Engineer: The target is a dUTP diphosphatase from Eubacteriales, with this sequence: MSESFLKFAKVRPSATIPTKEKFNAGFDIYADFEKDYMAIKPNETTLVPTGIASALSSDLYLQVHERGSTGSIGMKYSAGVIDSSYRGEIFIAITNCSDKDILISKLPEDETLTKYKVSMGYGKEMDEYIKVYPYTKGIAQLIIHRVHNEVPVEEVPYDELKTIPSDRGDGKLGSSGK

The starting design is a minibinder of 77 residues: MKVTVIFERFKDSQGDDRILRVTVEANGKRFRATADAEDREQLRRLIRMFKKLVRQELRKIGVPPDVEIEYVYRGLQ

Folding the sequences together gives this model.
Amino acid sequence: MSESFLKFAKVRPSATIPTKEKFNAGFDIYADFEKDYMAIKPNETTLVPTGIASALSSDLYLQVHERGSTGSIGMKYSAGVIDSSYRGEIFIAITNCSDKDILISKLPEDETLTKYKVSMGYGKEMDEYIKVYPYTKGIAQLIIHRVHNEVPVEEVPYDELKTIPSDRGDGKLGSSGK
Amino acid sequence: MKVTVIFERFKDSQGDDRILRVTVEANGKRFRATADAEDREQLRRLIRMFKKLVRQELRKIGVPPDVEIEYVYRGLQ
């Protein structure tokens, strides 16, 4: 096995290549869409385009993970694995677990609110039910993980499984196995 | 057991061009997801992605992976 790699490509020129700080765990990935904003309604999932494709050596995969700024406002992620062989555009599946409309927006917050409220027929009372997230912030991070293809997997009968030596057996939790 | 998965496409008169939405209900739970599909190739790709996402969500709520799925398409050309 020569060496592990990760490559990113833009599927269109407007995309932002994921980057990370030297010691951070994940690469920030950004939205890439033409509209002024994209809305994610409460209790709904929206696929957010990124304009990014990836290639990894077969020993790796990417995990999609929330960022602190996205998790704290209720953005959760439904499909979190990007296999090394996937060459299509990466879409981030974001579920809005809050009670507010979340808007990923290219516009300043006040301008976003004004424009969105007009489009929805909302009055000023709806301000507290709308959260604006900047388009220029990462909407997720991508974390490199190793694929353990070399580990043999087999099914065994439970009676056989129980005979494998274990300091936990079938009843002990919280052992201090540092 | 048979699960119905509904794809809908519509144009929002208030500025959204084309919305693709998938809805599925099973075991007393509803999953709904949306995306903007800008052209027919992206629409086809998004439908494939949504089908995978739906199966993942159904697994999380205990629906067997070999369940029969009926796909219903509304407003698609």

Where do the two meet?

Analyst: Every structure here is computed, and every effect comes from comparing predicted interfaces, with nothing measured. The binder's third strand pairs with a target strand, through backbone hydrogen bonds from binder R32 and T34 to target T45 and L47. Binder F31 and A33 rest against target T45, and binder D36 forms a salt bridge with target K35. From the binder's helix, L46, M49 and F50 cover a hydrophobic patch made of target L47 and F91.

Engineer: The first step is Q14H, in a binder loop. Would it be expected to raise or lower binding?

Analyst: Lower it, most likely. Binder Q14 has no stable contact with the target, and with histidine there the complex cannot be modelled reliably. The contacts do not explain the drop. The starting design stays.

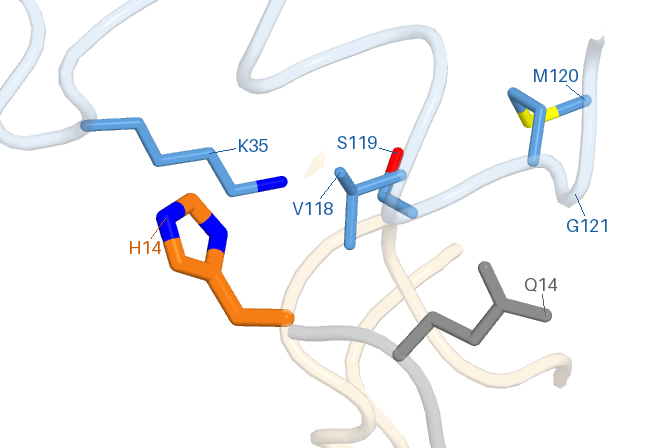
Q14H is overlaid on the earlier pose near target K35, S119 and M120, with the old side chain gray, the new one orange and target residues blue. Here and below, any dashes link polar atoms that lie close in one sampled model; the text goes by what most predictions agree on, which may be fewer bonds.

Engineer: Does R32H/L53M, in the third strand and the helix, strengthen binding?

Analyst: No, predicted binding gets weaker. Binder R32 pairs with target T45 through its backbone, while binder L53 only grazes target T45, L47, S78 and A79. The variant has no dependable placement. The strand pairing may be disturbed, but neither substitution can be singled out, and both are dropped.

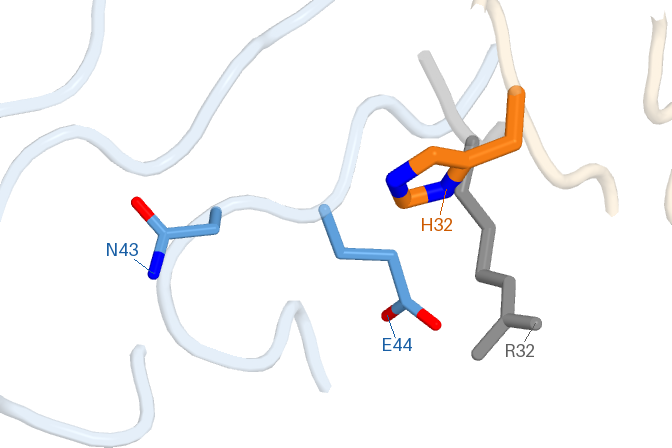
R32H is shown beside target N43 and E44.

Engineer: Is the A35I variant, changed in the third strand, predicted to be the better binder?

Analyst: No, it is predicted to be far worse. Binder A35 lightly touches target L47, and with isoleucine the binder's position becomes uncertain. A larger hydrophobic group can fill a gap, but there may be no room for a branched one this close to the paired strands. Alanine stays.

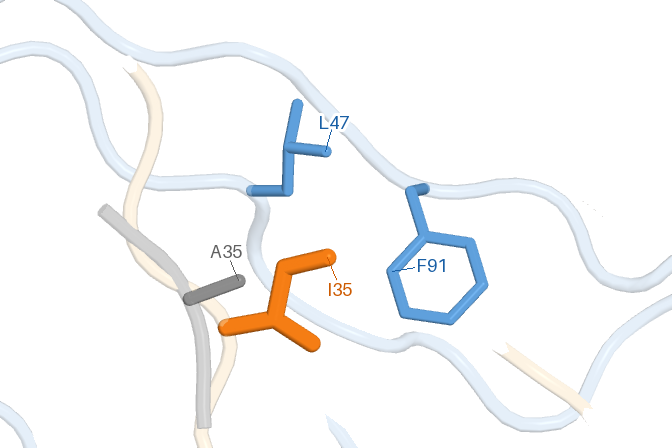
A35I is shown with target L47 and F91.

Engineer: Does A33Q/M49R, in the third strand and the helix, improve recognition of the target?

Analyst: No, predicted recognition worsens greatly. Binder A33 sits against target T45, and binder M49 against target L47 and F91. No trustworthy arrangement emerges for the variant, so it is set aside. Glutamine could crowd the strand, and arginine brings a charge to a nonpolar patch, but this step cannot separate the two.

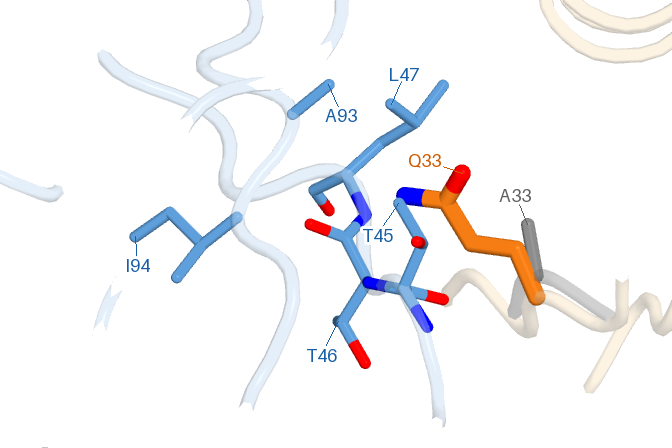
A33Q is overlaid on the earlier pose near target T45, T46, L47 and A93.

Engineer: Would L46Y/L53N, both in the helix, be expected to raise or lower binding?

Analyst: Lower it, most likely, and by a lot. Binder L46 lies against target F91, with binder L53 at the fringe of the same patch. The variant cannot be placed with confidence. Trading these leucines for a bulky ring and a polar amide plausibly spoils the hydrophobic face, though each one's share is unknown. Both leucines remain.

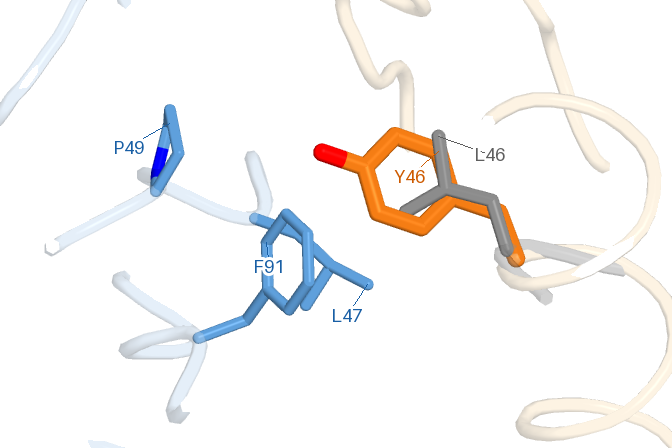
L46Y is overlaid on the earlier pose beside target L47, P49 and F91.

Engineer: Does M49Q/E57T, also in the helix, strengthen binding?

Analyst: No, binding is expected to weaken. Binder M49 covers target L47 and F91, whereas binder E57 just brushes target S78. The variant's contacts are too uncertain to read. Glutamine is about as long as methionine but polar, so it may suit the patch less well, though E57T could also contribute. Neither is kept.

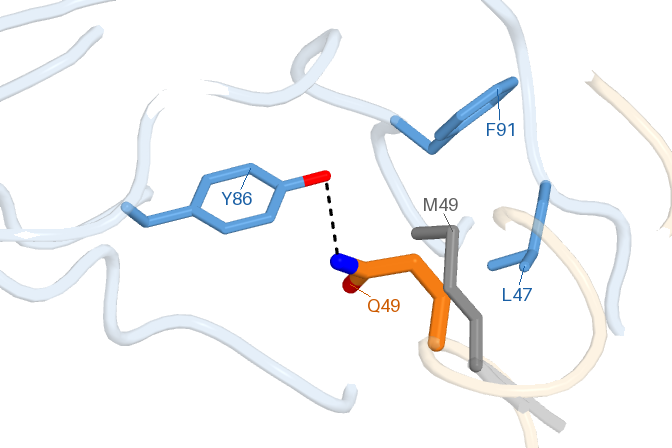
M49Q is shown with target L47, Y86 and F91.

Engineer: Is the S13E variant, changed in a loop, predicted to be the better binder?

Analyst: Yes, it is predicted to be far better. Binder S13 has no lasting contact, but glutamate hydrogen-bonds to target Y37 and nestles against target Y37, Y116, S119 and M120. The longer side chain seems to add an anchor beyond the paired strands. Elsewhere, binder E38 no longer sits near the like charge of target E34, and binder M49 loses its packing with target L47. This becomes the best design so far.

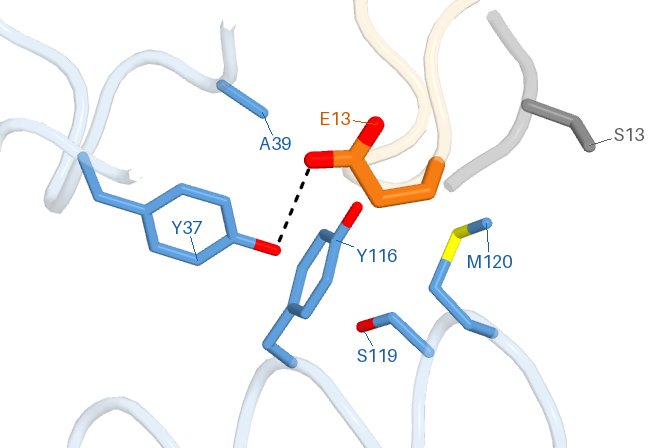
S13E is shown among target Y37, A39, Y116, S119 and M120.

Engineer: On that design, does the loop substitution D16A improve recognition?

Analyst: No, modelled recognition worsens sharply. Binder D16 lies against target K35 and forms a salt bridge with it, and alanine does neither. Binder E13 now pairs with that lysine and gains a backbone hydrogen bond with target S119, but loses its packing there and its hydrogen bond to target Y37. The aspartate, which stays, may therefore help hold the whole loop in position.

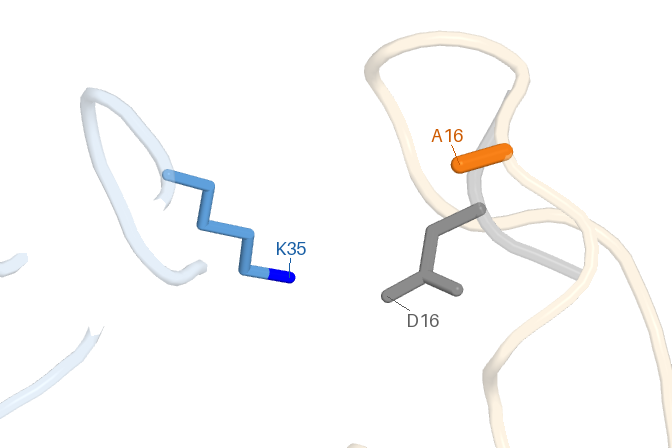
D16A is shown next to target K35.

Engineer: Relative to the best design so far, would M49R/E57I in the helix be expected to raise or lower binding?

Analyst: Lower it, most likely. Binder M49 presses against target F91, while arginine only skims target L47 and F91. Isoleucine at binder position 57 loses the glutamate's faint touch on target S78. Poorer cover of the hydrophobic patch is a reasonable explanation, but the two effects are not isolated. The pair is discarded.

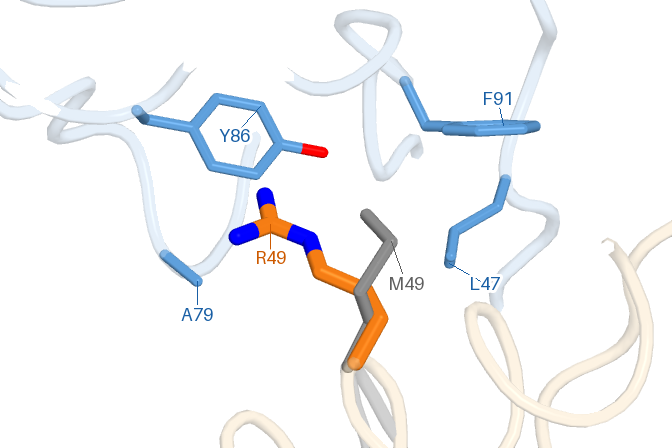
M49R is shown with target L47, A79, Y86 and F91.

Engineer: Does A33L, in the third strand, strengthen binding?

Analyst: No, computed binding gets much weaker. Leucine rests on target T45 as alanine does, and binder L46 gains contact with target L47. However, binder E13 loses its hydrogen bond to target Y37 and its packing with target S119. Binder D16 no longer lies against target K35, and binder R18 comes near that like charge. Extra bulk here seems to shift the binder at the loop's expense, so alanine stays.

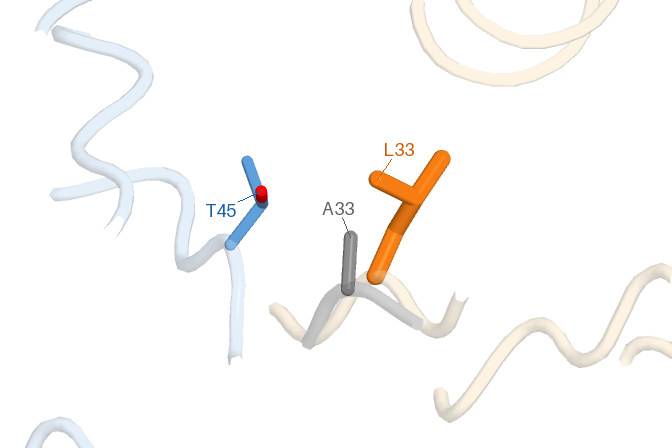
A33L is shown against target T45.

Engineer: Is the loop variant E13L predicted to be the better binder?

Analyst: No, it is predicted to be far worse. Binder E13 both hydrogen-bonds to target Y37 and fits against the surrounding residues, while the leucine variant has no reliable bound position. Leucine offers nonpolar surface but no side-chain hydrogen bond, which suggests that glutamate's polar tip or its reach matters. E13 is retained.

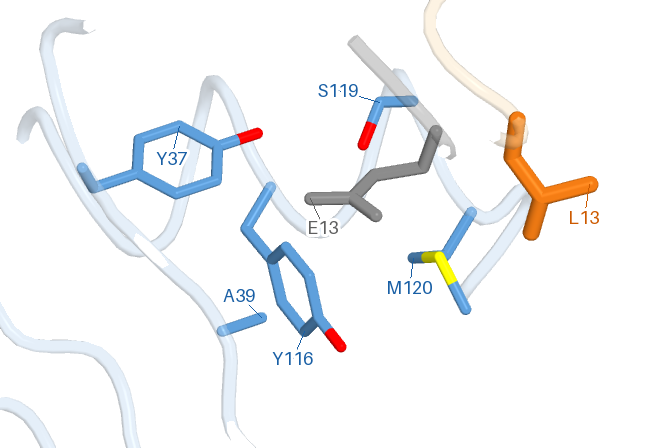
E13L is shown among target Y37, A39, Y116, S119 and M120.

Engineer: Does R32K, in the third strand, improve recognition?

Analyst: No, recognition is predicted to worsen greatly. Lysine keeps the backbone pairing with target T45 and the packing against target E44, and even adds a salt bridge to E44. Binder M49 also regains target L47. Yet binder E13 loses its hydrogen bond to target Y37. That loss may outweigh the gains, though the contacts do not show why so mild a substitution acts at a distance. Arginine stays.

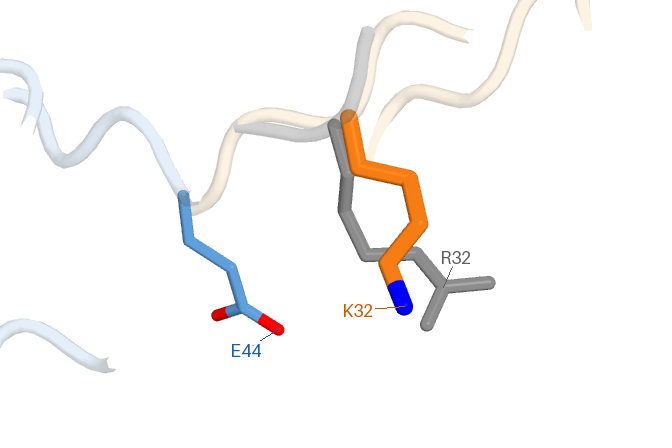
R32K is shown beside target E44.

Engineer: Would E38R, in the loop after the third strand, be expected to raise or lower binding?

Analyst: Raise it, most likely. Binder E38 has no steady partner, whereas arginine forms a salt bridge with target E34, and binder R18 gains one with E34 too. The new arginine also lies against target R12, a like charge, but the attraction appears to outweigh that repulsion. The best design so far now carries S13E/E38R.

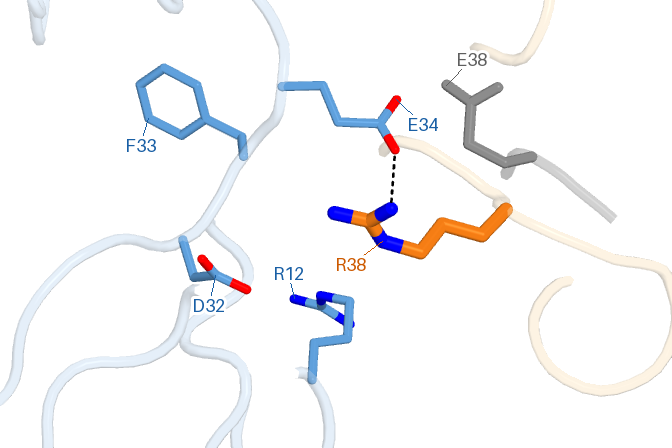
E38R is shown with target R12, D32, F33 and E34.

Engineer: Does E57D, in the helix, strengthen binding?

Analyst: No, predicted binding gets far weaker. Neither residue makes a lasting target contact, yet binder R30 loses its salt bridge with target E44, and binder F31 its packing with target T45. Aspartate is shorter and less favorable in helices than glutamate, so it may alter how the helix supports the strand. E57 is kept.

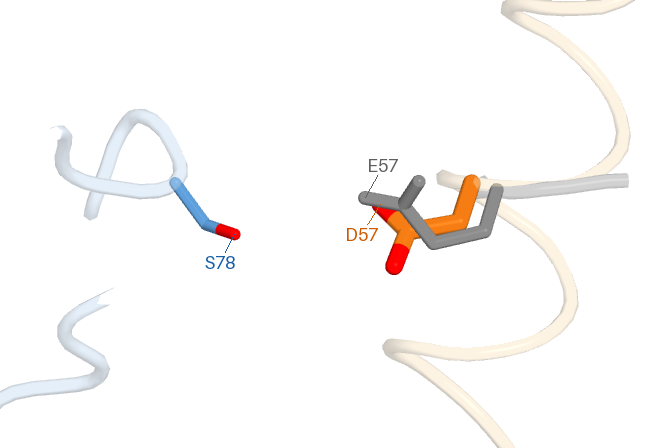
E57D is shown near target S78.

Engineer: Is the I19N/F50M variant, changed in the second strand and the helix, predicted to be the better binder?

Analyst: Yes, it is predicted to be better. Binder I19 hardly reaches target K35, while asparagine hydrogen-bonds to it. Methionine at binder position 50 keeps the contact with target L47, and binder L46 and L53 now settle against L47 as well. Binder R38 adds packing with target E34. A polar partner for the lysine and a more flexible side chain on the patch could each help, but neither can be credited alone. Both are carried forward.

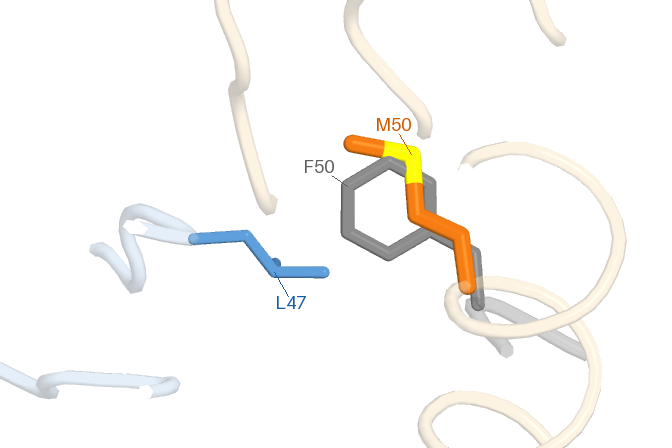
F50M is shown against target L47.

Engineer: Which design comes out best overall?

Analyst: The one with S13E/I19N/E38R/F50M, which has a confidently modelled interface and is predicted to bind far better than the start. Its sequence is: MKVTVIFERFKDEQGDDRNLRVTVEANGKRFRATADARDREQLRRLIRMMKKLVRQELRKIGVPPDVEIEYVYRGLQ

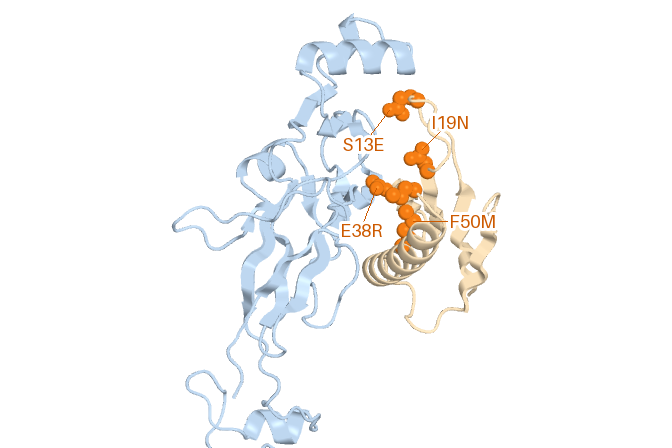
The whole final complex is shown with the target pale blue, the binder pale orange and the side chains that differ from the start as orange spheres.

Engineer: What does this target want from a binder?

Analyst: The predictions favor a strand that pairs with target T45 and L47 through binder positions 32 and 34, with arginine at 32 and small alanines at 33 and 35. Beside it, they favor leucine at binder positions 46 and 53 and methionine at 49 and 50 over target L47 and F91, although that evidence comes from paired substitutions.

Around this core, they favor matched polar partners: binder E13 reaching target Y37, binder D16 and perhaps N19 meeting target K35, and binder R38 and R18 facing target E34. They disfavor bulk at binder positions 33 and 35, leucine at 13, alanine at 16, aspartate at 57 and, probably, polar groups on the hydrophobic patch. They also warn against gaining a local contact at the cost of the hydrogen bond between binder E13 and target Y37, whose loss repeatedly accompanies much weaker predicted binding.